# Sequence changes in a minibinder against a bacterial VRR-NUC domain-containing protein

The target is a bacterial VRR-NUC domain-containing protein.

Target sequence: MAYIRESTIEKHLVAEVKKAGGIAYKFVSPGRRAVPDRLVLLPGGRAVFVECKPPGEKPRPEQLREHERLRALGFTVAVLDSKNIEGICRAYTFTDNHVG

Starting binder sequence: QEVSEKQLMSIAAAVFHESGVKDLDEAVKMMKDIGKVLNGEPMSDKKARRLSEKVLRDTGDMNLEELLEYLEKQ

Modelled complex:
């Protein structure tokens, strides 16, 4: 009971992103690609790839290389290893920059 | 701030690819959802169709690695 499964963390992410006005698209690659689990879109023109991990686990080197490629496309990449998604929904994922 | 058409198409290409979307009507619905979330305003049917057709035509046969390399060079 002290351990949270990756799938529970991911389901929580999806629900909270929807509450924040976003969409969390599933990325399931049949190959052995190191793509993050979800592409999260949030208001304010932000797209964040989210890699879900069991608590305490870190991305593998091939995942880190893929994260760099995604950042080159203008995406932010976040690693989520708990149900605390505040950083994804508030700090990483949008800036309210409506000038006018 | 607005996401450019190129950024929208890049995001849509990734989403279509991983969702397995090949039907234009589905792609248009997804493109509208993507644009509404990112830019806060509805995309016209005409624009959504144009962008979706181009994404499906240009990237529909690519694997994910090819797609990301292609988009990086845009």

All structures and mutation effects here are computed predictions, not measurements.

## 1. S19Y

Binder Ser19, in helix 1, only grazes target Tyr25. In the S19Y variant, the predicted bond with the target is stronger than in the starting binder.

Tyr19 lies against target Tyr25 and hydrogen bonds to the backbone of Lys26. The longer aromatic side chain probably bridges a gap that serine leaves open. This variant becomes the parent sequence, the design on which further mutations are built and against which they are compared.

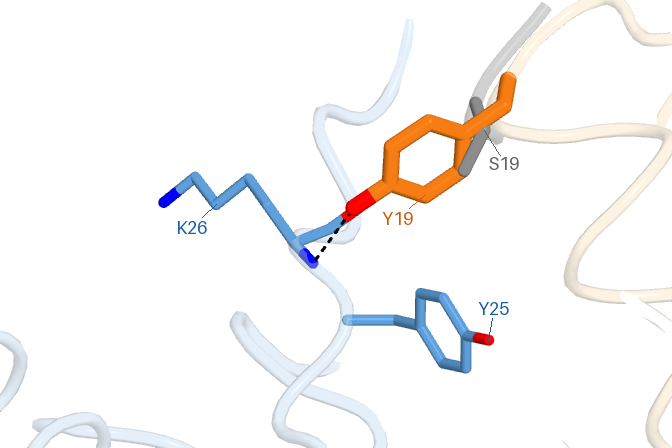
S19Y beside target Tyr25 and Lys26, with the old side chain in gray, the new one in orange and target residues in blue. In every panel, a dashed line is a polar contact in that particular model; the text goes by what most predictions agree on, which may be fewer bonds.

## 2. Y19E

This mutation swaps binder Tyr19, with its contacts to target Tyr25 and Lys26, for glutamate. The variant is predicted to associate less readily than the parent sequence.

Glu19 still meets Tyr25 and bonds to the Lys26 backbone, so the contacts alone don't explain the drop. A ring may cover Tyr25 better, and a carboxylate is costly to pull out of water. Tyr19 stays.

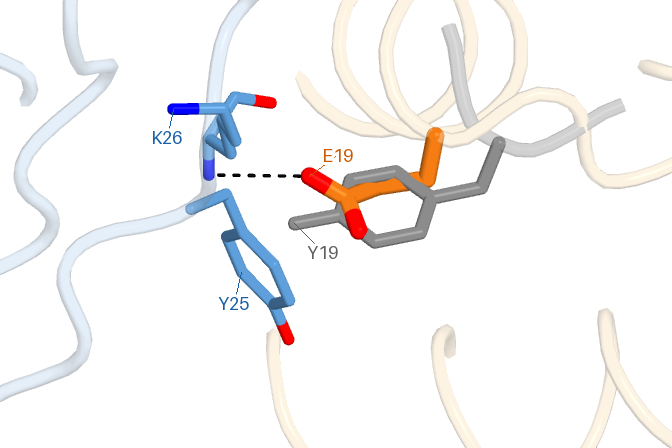
Y19E beside target Tyr25 and Lys26.

## 3. I34R

Binder Ile34, in helix 2, rests on the target strand residues Tyr25 and Leu41. Basically, I34R pushes predicted binding sharply downward.

No reliable bound arrangement emerges, so there are no new contacts to read. The likely problem is a long, charged side chain forced onto a hydrophobic patch. Ile34 is kept.

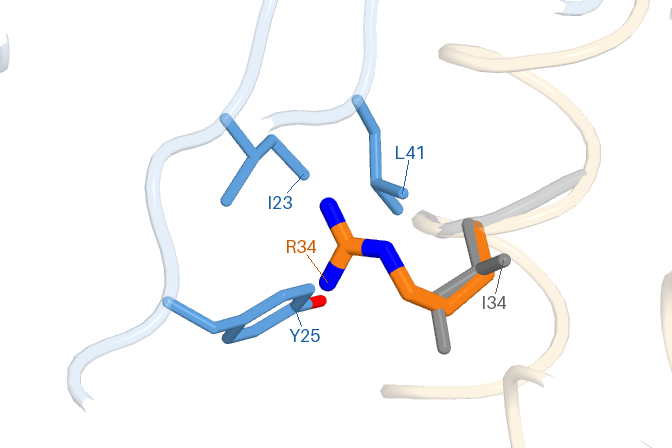
I34R laid onto the parent's pose, near target Ile23, Tyr25 and Leu41.

## 4. E5K+V37I+R49K

Binder Val37, in helix 2, touches target Ile23, Leu41 and Leu42, while Glu5 (helix 1) and Arg49 (helix 3) have no lasting target contact. When E5K+V37I+R49K is introduced into the parent sequence, predicted binding declines.

Ile37 keeps the same partners, neither lysine engages the target, and binder Glu72 gains contact with target Arg69. None of this explains the loss. Crowding at 37 or the charge reversal at 5 could contribute, but their effects can't be separated. All three mutations are dropped.

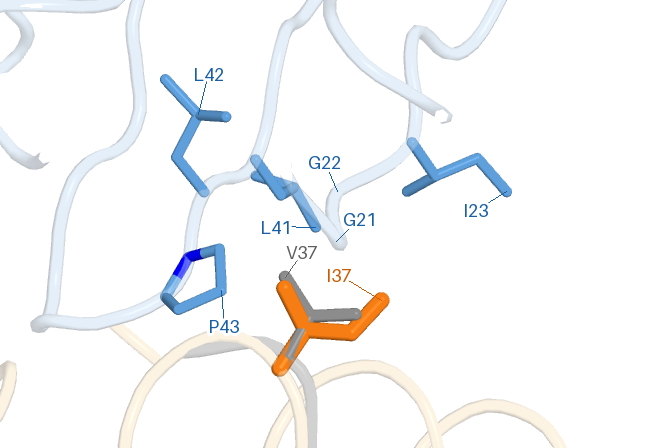
V37I near target Ile23, Leu41 and Leu42.

## 5. E18W

Binder Glu18, in helix 1, sits against target Phe27 and Val28 and hydrogen bonds to the Val28 backbone. Predicted affinity after E18W is greatly reduced.

The variant can't be placed on the target with confidence. Tryptophan cannot accept hydrogen bonds as a carboxylate does, and it may be too bulky beside this loop. Glu18 remains.

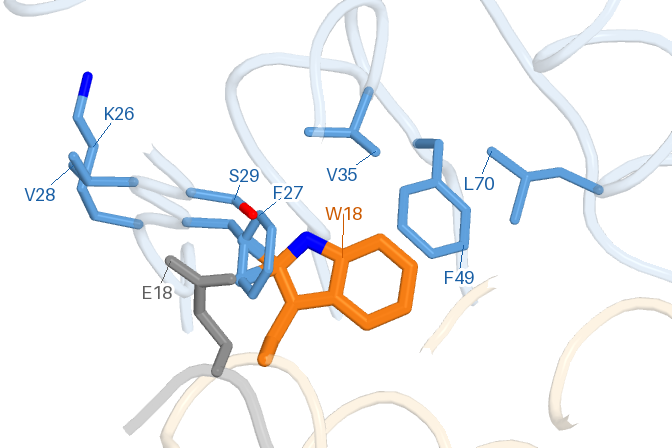
E18W near target Phe27, Val28 and Ser29.

## 6. I34K+K36L+E65D

In binder helix 2, Ile34 covers target Tyr25 and Leu41, and Lys36 has no regular target partner. In helix 4, Glu65 forms a salt bridge with target Arg69. In this variant, the modelled bond with the target is far weaker than in the parent sequence.

The binder finds no dependable position. I34K is the main suspect, since a positive charge there was damaging by itself in I34R, though lysine isn't tested alone. The parent sequence is unchanged.

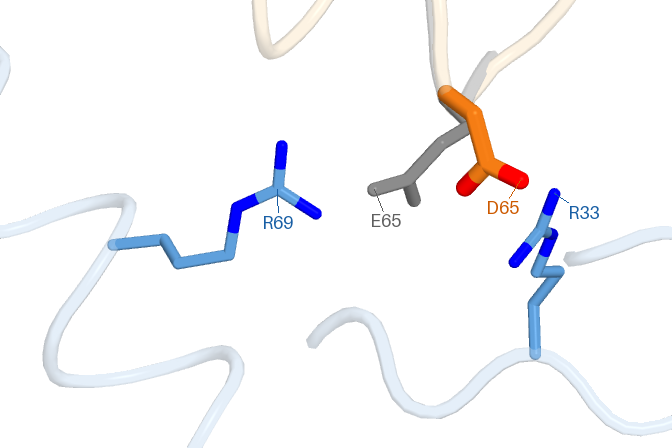
E65D, with the variant laid onto the parent's pose, near target Arg33 and Arg69.

## 7. L64W

Binder Leu64, in helix 4, contacts target Arg33. The L64W variant is predicted to associate far more readily than the parent sequence.

Trp64 nestles against target Phe27, Arg32 and Val35 and hydrogen bonds to Glu66. Indole seems to suit this site because it offers both a broad face for the loop residues and an NH for the nearby acid. L64W joins S19Y in the parent sequence.

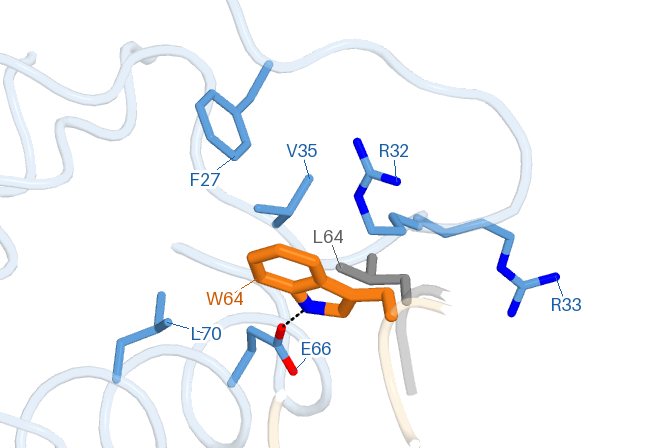
L64W among target Phe27, Arg32, Arg33, Val35 and Glu66.

## 8. L38W

Binder Leu38, in helix 2, touches target Leu41, Gly45 and Arg46, and shares a backbone-to-backbone hydrogen bond with Gly45. Basically, L38W leaves predicted binding about where it was.

Trp38 keeps that bond and trades Leu41 for Ala47. Binder Val37 gains target Pro43, while binder Val3 loses Gly45. These exchanges probably cancel out, and the backbone bond needs no particular side chain. Leu38 is retained.

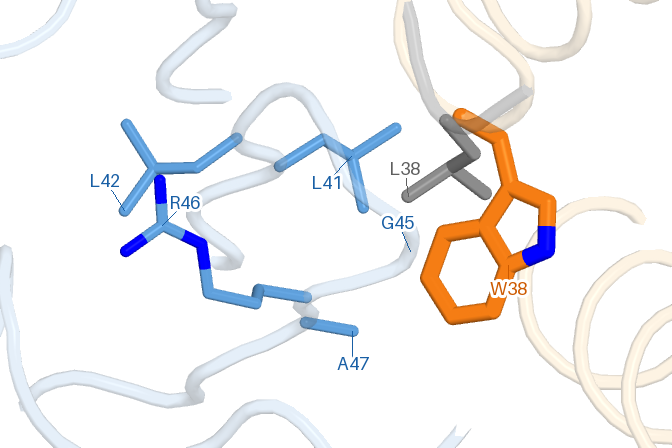
L38W near target Leu41, Gly45, Arg46 and Ala47.

## 9. E18Y

In the current parent, binder Glu18 contacts target Phe27, bonds to the Val28 backbone and forms a salt bridge with Arg32. When E18Y is introduced, computed binding declines steeply.

Tyr18 lies against target Phe27, Val28, Ser29 and Val35, but both polar interactions are gone. Together with E18W, this suggests that aromatic bulk cannot stand in for the carboxylate here. Glu18 stays.

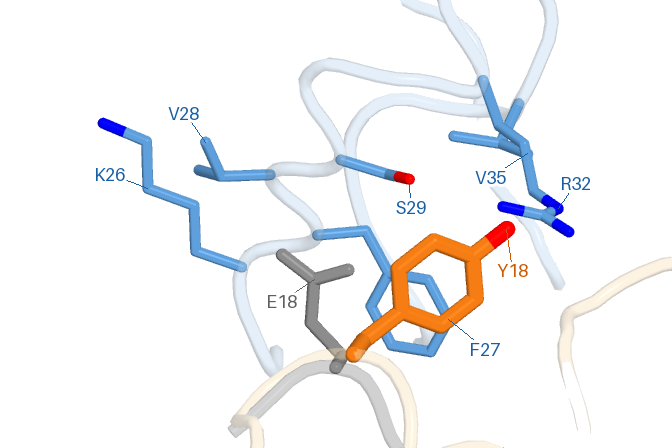
E18Y near target Phe27, Val28, Ser29, Arg32 and Val35.

## 10. E69F

Binder Glu69, in helix 4, just brushes the target's Arg69. Expected affinity after E69F is essentially unchanged.

Phe69 makes no consistent target contact, and binder Trp64 loses touch with target Val35. Position 69 seems too peripheral for a hydrophobic ring to add anything, and the mutation isn't carried forward.

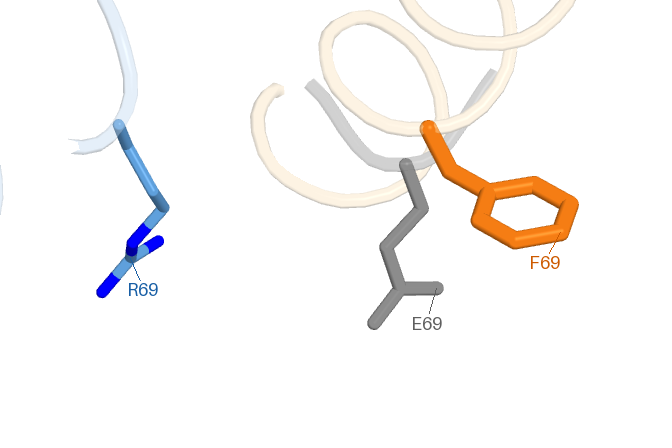
Binder mutation E69F beside target Arg69.

## 11. A14E

Binder Ala14, in helix 1, sits against target Phe27. In the A14E variant, the predicted bond with the target is much weaker than in the parent sequence.

No trustworthy complex is obtained. The target is hydrophobic around Phe27, so glutamate would probably be buried without a partner for its charge. The parent keeps Ala14.

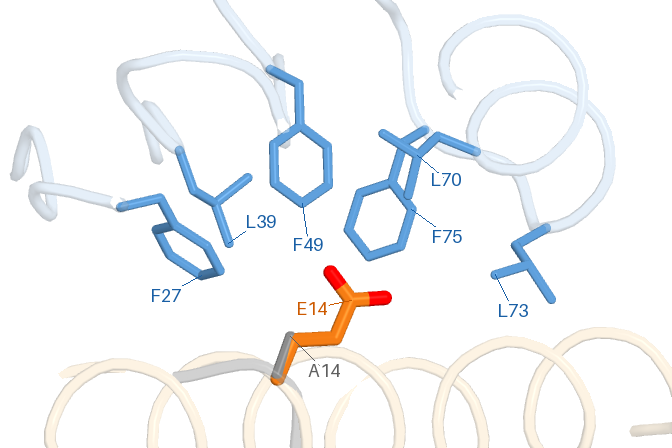
A14E laid onto the parent's pose, near target Phe27, Leu39, Phe49 and Phe75.

## 12. V3N+L71W+E72V

Binder Val3, in the N-terminal loop, touches target Gly45. In helix 4, Leu71 and Glu72 both contact target Leu73, and Glu72 also forms a salt bridge with Arg69. The variant is expected to associate less readily than the parent sequence.

Asn3 loses hold of the target, Trp71 shifts to target Phe49 and Phe75, and Val72 keeps Leu73 without the salt bridge. Binder Ile11 loses target Ala47 and Phe75, while binder Met30 and Val37 gain Tyr25 and Gly22, respectively. Trp71 may be displacing Ile11, but no single mutation can be blamed. None is kept.

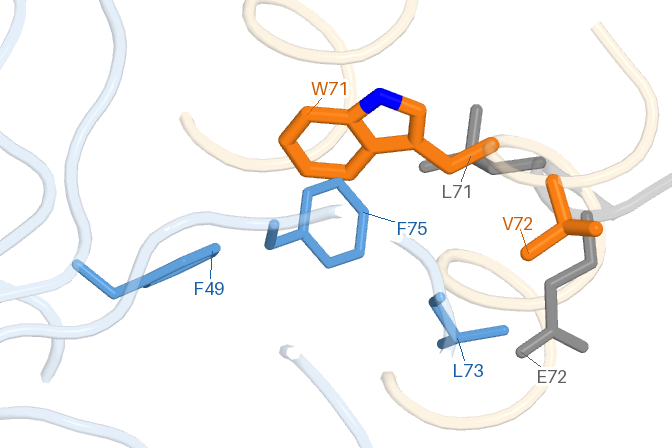
L71W and E72V, with the old binder laid onto the new pose, near target Phe49, Leu73 and Phe75.

## 13. E2N+A14I+E65D

Binder Glu2, in the N-terminal loop, has no stable target contact. Ala14 touches target Phe27, and Glu65 pairs with target Arg69. Basically, E2N+A14I+E65D pushes predicted binding upward.

Asn2 meets target Gly44 and Gly45, Ile14 reaches Phe27, Phe49 and Phe75, and Asp65 preserves the salt bridge. Binder Ile11 loses target Ala47, and binder Glu72 loses its bridge to Arg69. Better filling of the aromatic patch by Ile14 is a plausible cause that also fits A14E, but no variant isolates it. All three mutations enter the parent sequence.

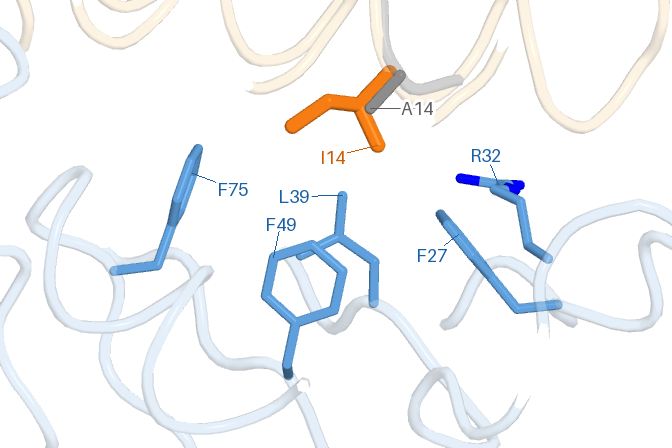
A14I near target Phe27, Phe49 and Phe75.

## 14. S4E+V15W+M30F

Binder Ser4, in the N-terminal loop, doesn't steadily engage the target. Val15 (helix 1) rests on target Tyr25, which Met30 (helix 2) only skims. When S4E+V15W+M30F is introduced into the parent sequence, modelled binding declines sharply.

Glu4 finds no partner, while Trp15 and Phe30 both press on Tyr25 and binder Tyr19 loses its packing there. Binder Asn2 loses target Gly44, Leu38 gains target Arg46, and Asp65 approaches the like-charged target Glu66. Crowding around Tyr25 is a reasonable guess, though the mutations aren't separated. All are discarded.

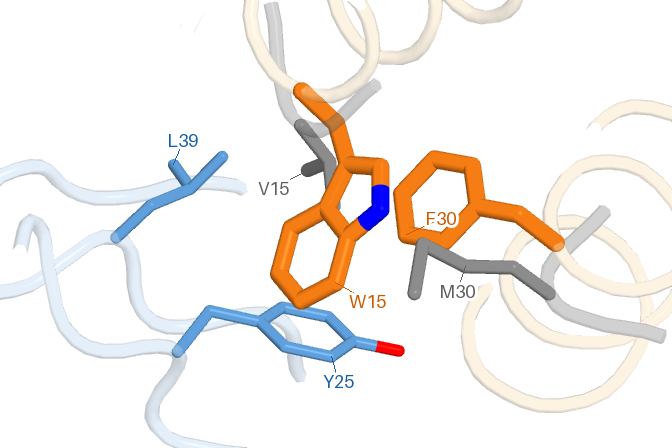
V15W and M30F near target Tyr25 and Leu39.

## 15. H17V

Binder His17, in helix 1, makes only glancing contact with target Arg32. Predicted affinity after H17V is about the same.

Val17 has no persistent target contact. Binder Trp64 gains target Phe49 and Glu72 regains its bridge to target Arg69, while Asp65 sits near the negative charge of target Glu66. Histidine apparently contributes little, and the other shifts may offset one another. His17 stays.

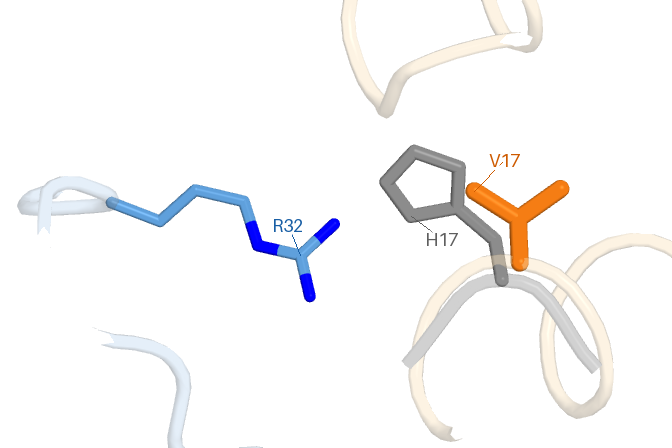
H17V beside target Arg32.

## 16. L71I

Binder Leu71, in helix 4, leans on target Leu73. In the L71I variant, the predicted bond with the target is about as strong as in the parent sequence.

Ile71 no longer holds that contact, but binder Leu68 moves from target Arg69 to Leu73, which may compensate. Binder Ile11 loses target Phe75, and Glu18 loses its bond to the target's Val28 backbone, with no clear net cost. Leu71 is retained.

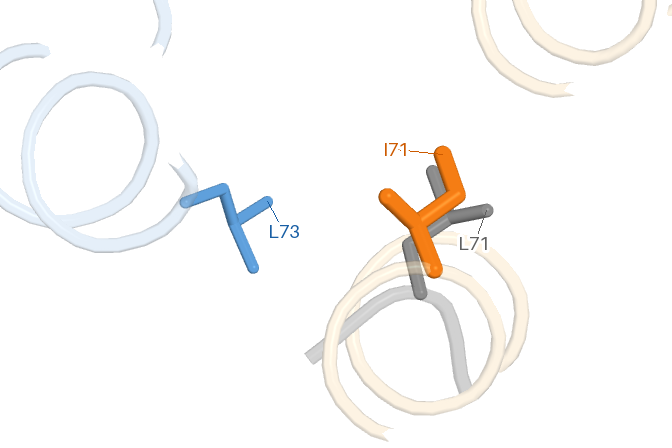
L71I beside target Leu73.

## The best design overall

The top design comes from variant 13 and carries E2N+A14I+S19Y+L64W+E65D. It is predicted to bind far better than the starting binder, and its interface is modelled with confidence.

Final sequence: QNVSEKQLMSIAAIVFHEYGVKDLDEAVKMMKDIGKVLNGEPMSDKKARRLSEKVLRDTGDMNWDELLEYLEKQ

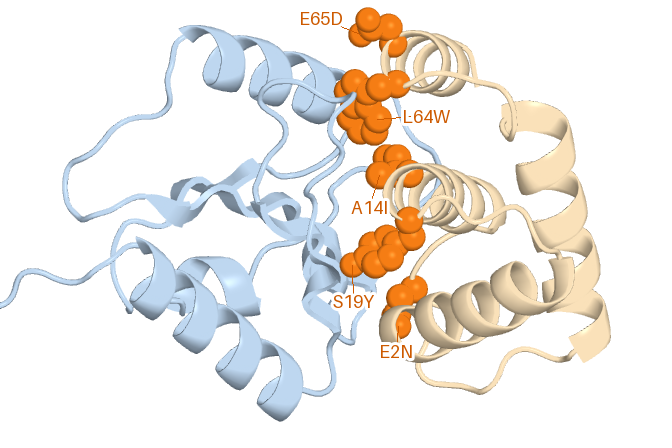
The final complex, with the target in pale blue, the binder in pale orange and side chains that differ from the start as orange spheres.

## What this target wants from a binder

The predictions favor a hydrophobic center. Binder Ile11, Ile14, Val15, Ile34 and Val37 cover a surface that includes target Ile23, Tyr25, Phe27, Leu41, Phe49 and Phe75. Isoleucine at 14 looks well suited, although its benefit is seen only alongside Asn2 and Asp65.

Around that center, they favor aromatics that can also hydrogen bond. Binder Tyr19 engages target Tyr25 and the Lys26 backbone, and binder Trp64, the largest predicted gain, engages target Arg32, Val35 and Glu66. Glutamate is preferred at binder position 18, facing target Arg32 and the Val28–Ser29 backbone. Either acid at 65 can pair with target Arg69, and binder residue 38 contributes a backbone bond to target Gly45.

The changes to avoid are charged side chains at binder positions 14 and 34, aromatics in place of Glu18 and, less certainly, large rings at 15 and 30 together. Positions 17, 38, 69 and 71 tolerate the single mutations tried there, but gain no predicted affinity from them.